# Reviewing a nanobody against riboflavin kinase

The target is riboflavin kinase from Candidatus Uhrbacteria, or possibly one domain of it. The site combines a helix near the C-terminus with neighbouring loops and the chain's tail. Every structure and outcome here is a computational prediction, not a measurement.

Target sequence: MKFSGMVIEGDKRGTALGFPTANLDTNIDLDPGVYAVWVHHLGERLEGVLCFGVKDAAGDMKCEVHLLDYVGNLYGCKLSIEVVGGRLSEIQELPDQDALRRKIEQDILKARLVLTS

Starting nanobody: QVQLVESGGSLVQPGGSLRLSCAASGRTSSIVIMGWFRQAPGKEREFVAAIWIASGKINYADSAKGRFTLSRDNTKNTVYLQMNSLKPDDTAVYYCAALVPELYNGRLDLDIYWGQGTQVTVSS

Folding the sequences together gives this model.
């Protein structure tokens, strides 16, 4: 599955956990979950993790991407996303920040296995 | 369930070679990817190499390219990591991993299974 979206302002929850995310303004037909992705930005193909389906205050599903080896501000950039393989995990709202961090770390390790570069 | 057993970790001198093995047992026909990670003391677990079982496509981390070779024995559900030109920076516990589709609440997720690890030490 391939799609594109503009990076818009998010709630910065991922940044607080040490996993900065780019929120994408897009509408996709994907089951809620965590997925491994290729992210195309400025002629480079980067490894990423897509989190789709956490709902915002208006009840709309968020589309969030964490780049594994990228540092920088992506606000206002257009990203092209390619989803690879199946769902890595379900969406979970975990009140324990250490548990949430460990889940995200595990999803990243799964994504590293799925993404062939 | 899937079980992974690594072997072959040893003490070697810089420039030396070592071959790691990972034998899978249990529901091995369900494995879609096998690969290797490593973890040095005080560092996070780092990807090394992986193979997609169906296609045979192999991917290497940059640190492994040109020095490490991943291969597998289809008949024994075993993958091998041949490590050449070893450097002190390659010192780590090497973990085998397998990615398996599992059913959760009517949906298939990719679960990861880990071996116990095998210690590789590169020291003069």
């Amino acid at each position: 599955m391939k799609f594109s979206g503009m990076v818009i302002e998010g709630d910065k929850r991922g940044t607080a956990l040490g996993f900065p995310t780019a929120n994408l303004d897009t509408n996709i037909d994907l089951d809620p979950g965590v997925y491994a992705v290729w992210v195309h930005h400025l002629g480079e193909r980067l490894e990423g993790v897509l989190c789709f389906g956490v709902k915002d205050a208006a009840g709309d599903m968020k589309c969030e991407v964490h780049l594994l080896d990228y540092v920088g501000n992506l606000y206002g950039c257009k990203l092209s996303i390619e989803v690879v393989g199946g769902r890595l995990s379900e969406i979970q709202e975990l009140p324990d920040q250490d548990a949430l961090r460990r889940k995200i770390e595990q999803d990243i390790l799964k994504a590293r296995l799925v993404l062939t570069s | 369930q899937v079980q992974l057993v690594e072997s072959g970790g040893s003490l070697v001198q810089p420039g030396g070679s070592l071959r790691l093995s990972c034998a899978a047992s249990g529901r091995t026909s369900s494995i879609v990817i096998m690969g290797w990670f490593r973890q040095a003391p005080g560092k996070e677990r780092e990807f090394v190499a992986a193979i997609w079982i169906a296609s045979g496509k192999i991917n290497y981390a940059d640190s492994a390219k040109g020095r490490f070779t991943l291969s597998r024995d289809n008949t024994k559900n075993t993958v091998y990591l041949q490590m050449n030109s070893l450097k002190p920076d390659d010192t780590a516990v090497y973990y085998c991993a397998a990615l398996v589709p599992e059913l959760y609440n009517g949906r298939l997720d990719l679960d990861i299974y880990w071996g116990q690890g095998t210690q590789v030490t590169v020291s003069s």

Numbering is sequential along each chain and follows no antibody scheme. Each step mutates the parent, the best nanobody so far.

## Step 1: Positions 59 and 110

Asparagine 59 to valine comes with leucine 110 to isoleucine. Asn59, in CDR2, touches target Thr116. Leu110, in CDR3, rests on target Leu88 and hydrogen-bonds through its backbone to Arg87 and Lys110.

After these mutations, the binder is predicted to bind much more loosely. No reliable pose emerges, so neither can be singled out.

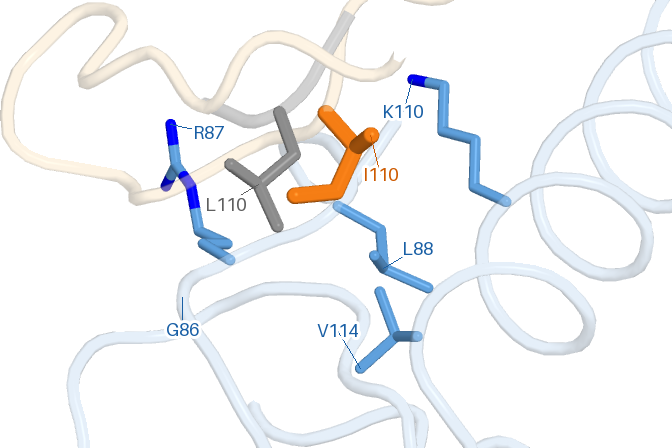
Leucine 110 to isoleucine, overlaid on the earlier pose near target Arg87, Leu88 and Val114, with the old side chain gray, the new one orange and target residues blue. In every panel, a dashed line is a polar contact in that particular model; the text goes by what most predictions agree on, which may be fewer bonds.

## Step 2: Position 112

The mutation is isoleucine 112 to glutamine. This CDR3 residue lies against Gln106, Lys110 and Leu113 of the target helix.

The predicted interaction suffers badly, and the binder finds no convincing position. A polar amide probably substitutes poorly for hydrocarbon against this helix face.

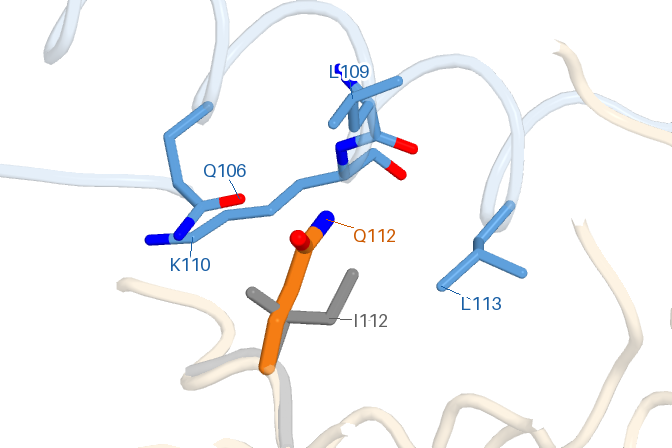
Isoleucine 112 to glutamine, overlaid on the earlier pose beside target Gln106, Lys110 and Leu113.

## Step 3: Positions 59 and 111

Asparagine 59 to leucine joins aspartate 111 to phenylalanine. Asn59 contacts target Thr116, while Asp111 only grazes target Lys110.

Once both are introduced, the nanobody is expected to be a far weaker binder. Its placement is uncertain. Each mutation trades a polar group for a hydrophobic one, and either could be responsible.

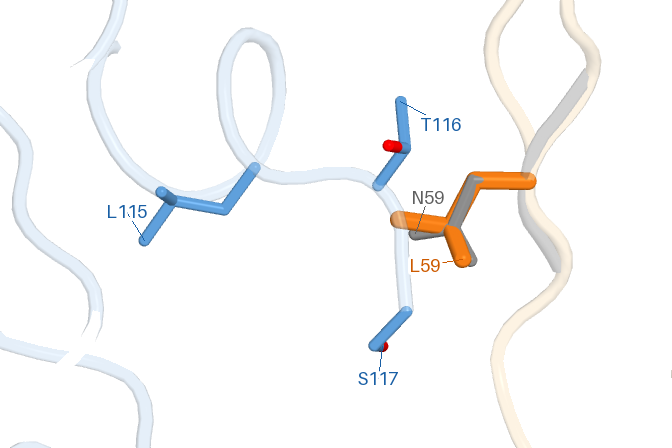
Asparagine 59 to leucine, overlaid on the earlier pose near target Leu115, Thr116 and Ser117.

## Step 4: Positions 50 and 110

Alanine 50 to asparagine accompanies leucine 110 to phenylalanine. Ala50, in CDR2, brushes target Leu113, and Leu110 sits on target Leu88.

The binder is now predicted to bind much less readily, with no dependable pose. Asparagine may be too large or polar beside target Leu113, though the phenylalanine's share is unknown.

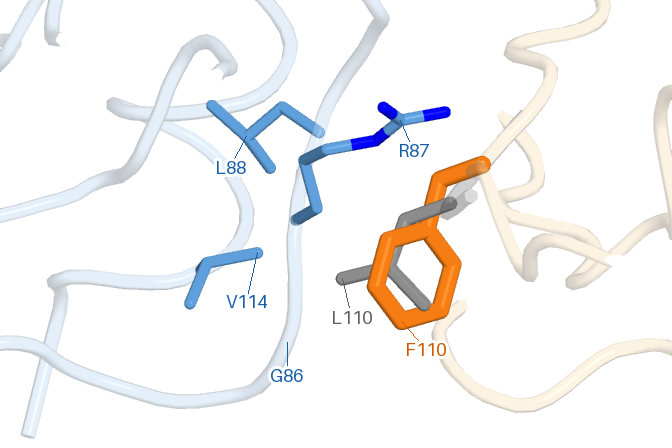
Leucine 110 to phenylalanine, with target Gly86, Arg87, Leu88 and Val114.

## Step 5: Positions 107 and 108

Arginine 107 to tyrosine comes with leucine 108 to proline, both in CDR3. Arg107 forms a salt bridge with target Asp31 but also lies against the like-charged Arg87, which Leu108 skims.

Carrying both, the binder is expected to attach more firmly, and this becomes the parent. Tyr107 keeps contact with target Asp31 and Arg87, Pro108 remains peripheral, and Ala50 settles onto target Leu113. Relieved repulsion or a stiffer loop could explain the gain.

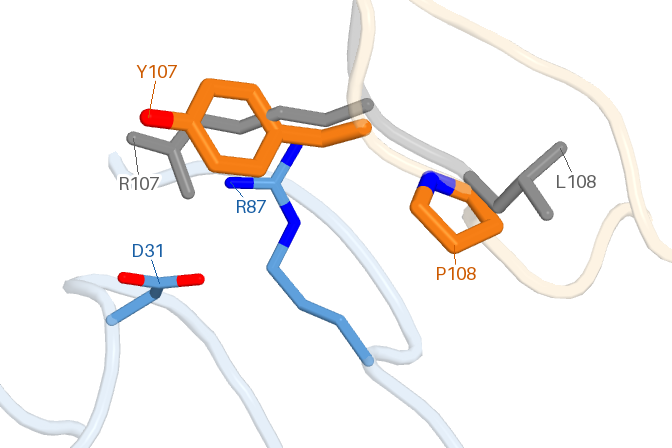
Arginine 107 to tyrosine and leucine 108 to proline, with target Asp31 and Arg87.

## Step 6: Position 33

The mutation is isoleucine 33 to methionine. In CDR1, Ile33 covers target Leu113 and Val114.

After this change, the binder is computed to bind far more loosely. Met33 loses target Val114, Phe37 and Phe47 leave target Arg112, and Ala50 leaves target Leu113. New contacts with target Thr116 and Gln106 do not compensate. The longer, unbranched chain seems to shift the binder on the helix.

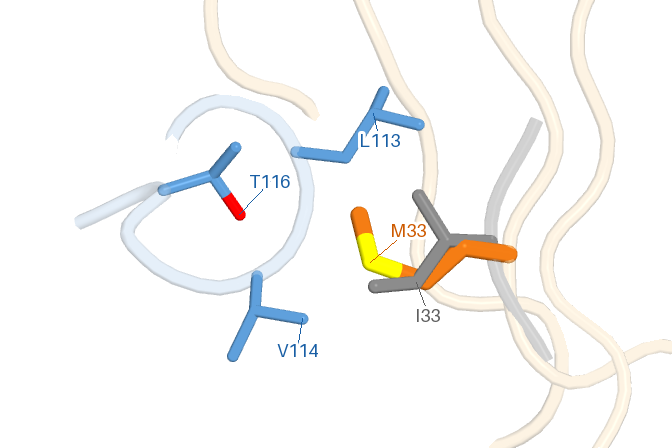
Isoleucine 33 to methionine, with target Leu113, Val114 and Thr116.

## Step 7: Position 112

Here the mutation is isoleucine 112 to arginine, at the contact with target Gln106, Lys110 and Leu113.

The modelled interaction suffers severely, leaving no trustworthy pose. As with glutamine, lost hydrophobic packing is the likely cause, perhaps compounded by repulsion from target Lys110.

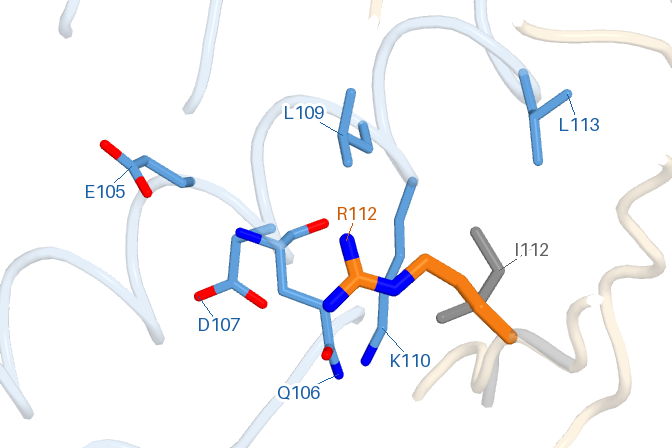
Isoleucine 112 to arginine, overlaid on the earlier pose near target Gln106, Lys110 and Leu113.

## Step 8: Position 109

The mutation is aspartate 109 to asparagine. This CDR3 residue makes a salt bridge with target Arg87 and touches Ser89.

Once it is introduced, the nanobody becomes a tighter binder in the prediction, and the new parent. Asn109 hydrogen-bonds to target Arg87, keeps Ser89 and adds Leu88. Elsewhere, binder Glu44 moves away from the like-charged target Glu105. A neutral amide probably costs less to bury against this loop than a carboxylate.

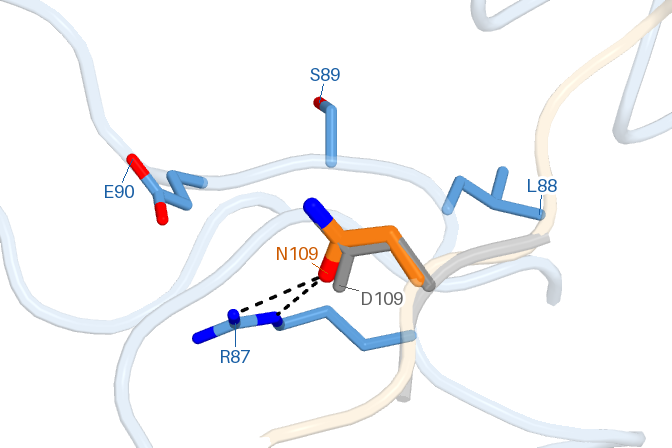
Aspartate 109 to asparagine, with target Arg87, Leu88, Ser89 and Glu90.

## Step 9: Position 104

The mutation is tyrosine 104 to arginine, in CDR3, where the ring rests on target Glu90.

The binder is predicted to bind about as before, so the parent stays. Arg104 hardly reaches target Glu90, and the opposite charges yield no salt bridge.

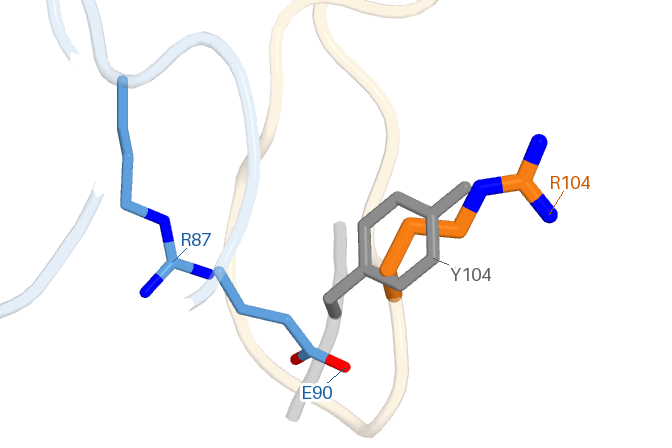
Tyrosine 104 to arginine, with target Arg87 and Glu90.

## Step 10: Positions 104 and 110

Tyrosine 104 to phenylalanine joins leucine 110 to isoleucine. The old side chains touch target Glu90 and Leu88, respectively.

Carrying these, the binder is expected to attach less firmly. Phe104 makes no lasting contact. Ile110 and Pro108 add backbone hydrogen bonds to the target loop, but Tyr107 loses its packing on target Asp31, and Asn109 on target Leu88. Since step 9 tolerates a fading contact at 104, isoleucine's branching near the backbone is the likelier, though unproven, cause.

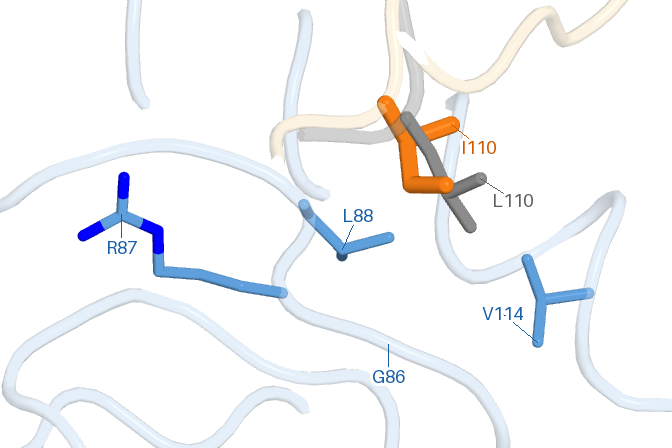
Leucine 110 to isoleucine, with target Arg87, Leu88 and Val114.

## Step 11: Positions 107 and 109

Tyrosine 107 to arginine and asparagine 109 to aspartate restore two starting residues. In the parent, Tyr107 hydrogen-bonds to target Asp31 and Asn109 to target Arg87.

After the reversal, the binder is predicted to bind more loosely. The salt bridges return, but position 109 loses target Leu88. This agrees with step 8, where neutral contact appears worth more than charge pairing.

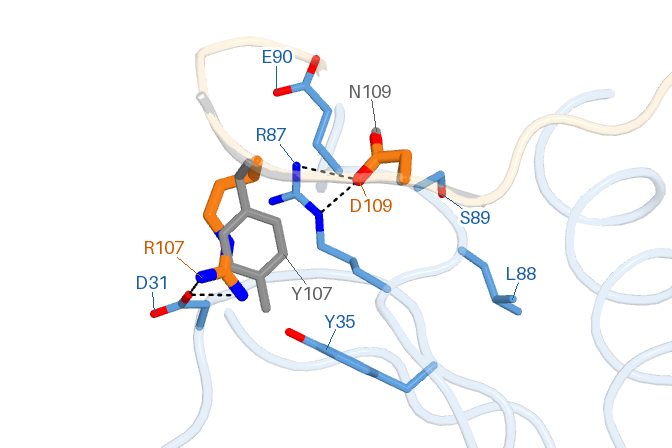
Tyrosine 107 to arginine and asparagine 109 to aspartate, with target Asp31, Arg87 and Leu88.

## Step 12: Positions 107 and 108

Tyrosine 107 to histidine accompanies proline 108 to serine. Tyr107 spans target Asp31 and Arg87, while Pro108 just brushes Arg87.

The predicted interaction is essentially unaffected, and the parent is kept. His107 contacts only target Arg87, and Ser108 stays marginal. Neither the bond to target Asp31 nor proline's rigidity appears essential.

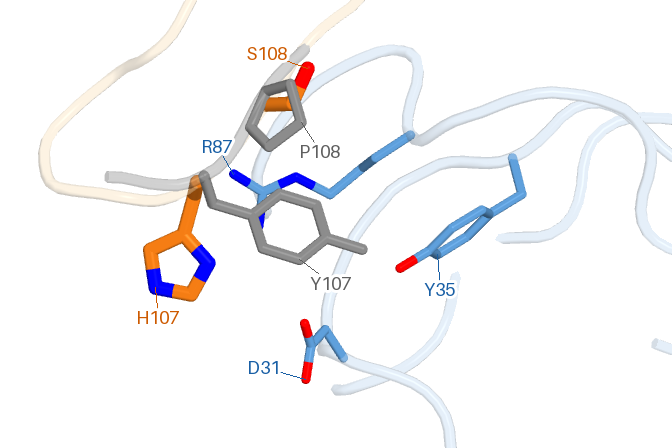
Tyrosine 107 to histidine and proline 108 to serine, with target Asp31 and Arg87.

## Step 13: Positions 97 and 107

Alanine 97 to valine comes with tyrosine 107 to lysine. Ala97, at the base of CDR3, grazes target Leu113, and Tyr107 touches target Asp31 and Arg87.

With both introduced, the nanobody is computed to be neither tighter nor weaker, so the parent stands. Val97 presses on target Leu113 and Lys107 forms a salt bridge with target Asp31. However, Lys107 leaves target Arg87 and Leu99 leaves target Lys110, so gains and losses may cancel.

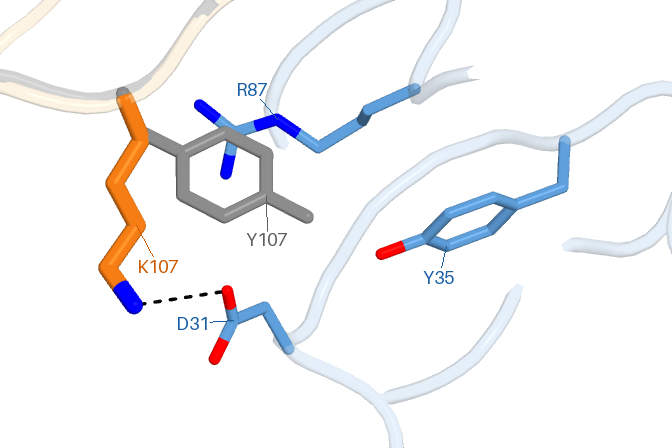
Tyrosine 107 to lysine, with target Asp31 and Arg87.

## Step 14: Positions 110 and 111

Leucine 110 to glutamate joins aspartate 111 to tryptophan. Leu110 lies on target Leu88, and Asp111 has only glancing contact with target Lys110.

The binder is now expected to bind far less readily, and no credible pose is found. Burying a charge at 110 could be costly. Position 111 is also suspect, since step 3 likewise puts an aromatic ring there.

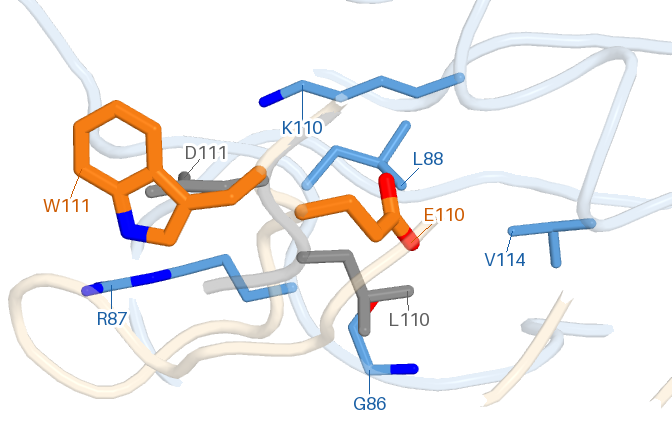
Leucine 110 to glutamate and aspartate 111 to tryptophan, overlaid on the earlier pose near target Arg87, Leu88 and Lys110.

## Step 15: Positions 50 and 99

Alanine 50 to isoleucine accompanies leucine 99 to proline. Both old residues contact target Leu113, and Leu99, in CDR3, also meets target Lys110.

Carrying the pair, the binder is predicted to attach much less firmly. The pose is unresolved. Isoleucine may crowd the helix, or proline may distort CDR3.

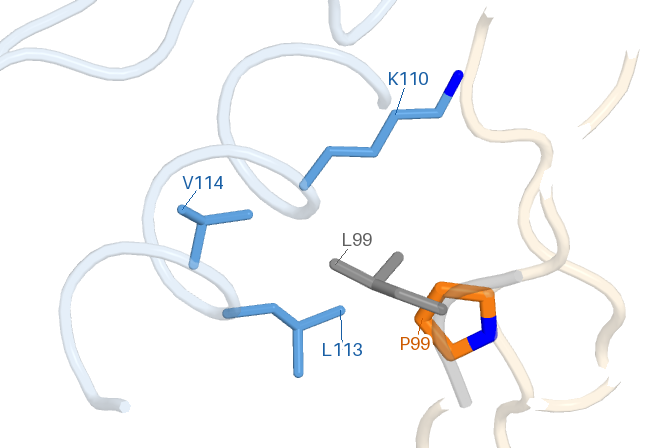
Leucine 99 to proline, with target Lys110, Leu113 and Val114.

## Step 16: Positions 35 and 50

Glycine 35 to leucine comes with alanine 50 to leucine. Gly35, in CDR1, scarcely meets target Leu113, while Ala50 rests on it.

After these mutations, the binder is expected to bind much more loosely. Both leucines reach target Leu113, and contacts form with the target's tail and loop. Yet Ile33 loses target Leu113 and Val114, and Phe37 loses target Arg112. The added bulk probably props the binder off the helix.

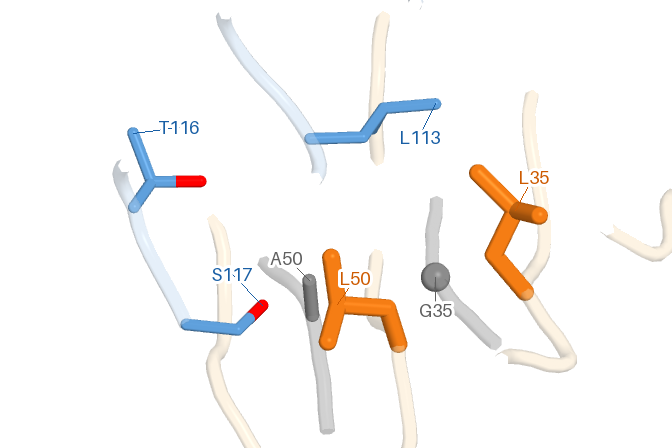
Glycine 35 to leucine and alanine 50 to leucine, with target Leu113, Thr116 and Ser117.

## Step 17: Positions 107 and 110

Tyrosine 107 to isoleucine joins leucine 110 to tryptophan. Tyr107 contacts target Asp31 and Arg87, and Leu110 lies on target Leu88.

The predicted interaction benefits, and this variant replaces the parent. Ile107 touches only target Arg87. Trp110 keeps the backbone hydrogen bonds and trades target Leu88 for Gly85, Gly86 and Val114. The glycines plausibly leave room for a broad ring bridging loop and helix, though neither mutation is tested alone.

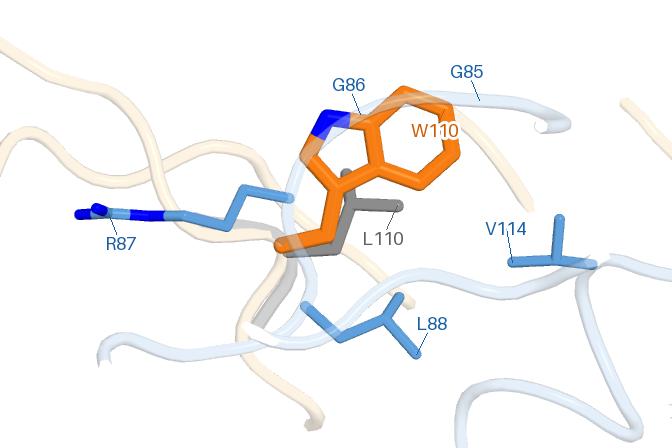
Leucine 110 to tryptophan, with target Gly85, Gly86, Arg87 and Val114.

## The resulting design

The best design comes from step 17 and carries Ile107, Pro108, Asn109 and Trp110. It has a confidently modelled interface and is predicted to bind far better than the start.

Final nanobody: QVQLVESGGSLVQPGGSLRLSCAASGRTSSIVIMGWFRQAPGKEREFVAAIWIASGKINYADSAKGRFTLSRDNTKNTVYLQMNSLKPDDTAVYYCAALVPELYNGIPNWDIYWGQGTQVTVSS

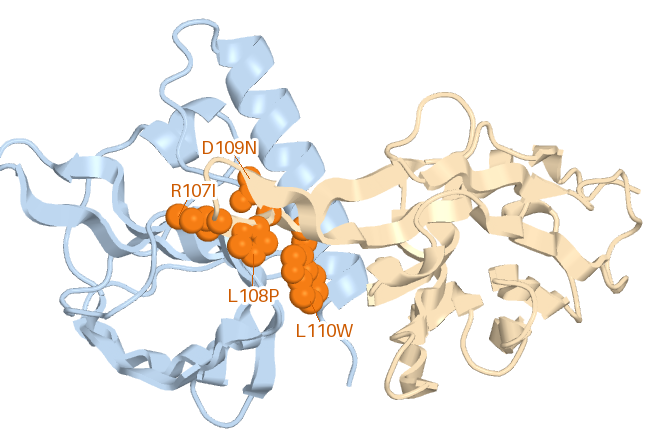
The whole final complex, with the target pale blue, the binder pale orange and side chains that differ from the start as orange spheres.

## What this target wants

The predictions favor a close hydrophobic fit around target Leu113, supplied by binder Ile33, Phe37, Phe47, Ala50, Leu99 and Ile112. Binder Trp114 covers target Leu109, while Trp52 and the polar Asn59 hold the target's tail.

Along the target's Gly85 to Ser89 loop, they favor backbone hydrogen bonding, a neutral amide at binder position 109 and, with Ile107 alongside, tryptophan at 110. Binder positions 107 and 108 are permissive, and added salt bridges bring no evident advantage.

Avoid methionine at binder position 33 and polar or charged residues at 112. Evidence from paired mutations also cautions against bulk at 35 and 50, hydrophobic residues at 59, proline at 99, isoleucine, phenylalanine or glutamate at 110, and aromatic rings at 111.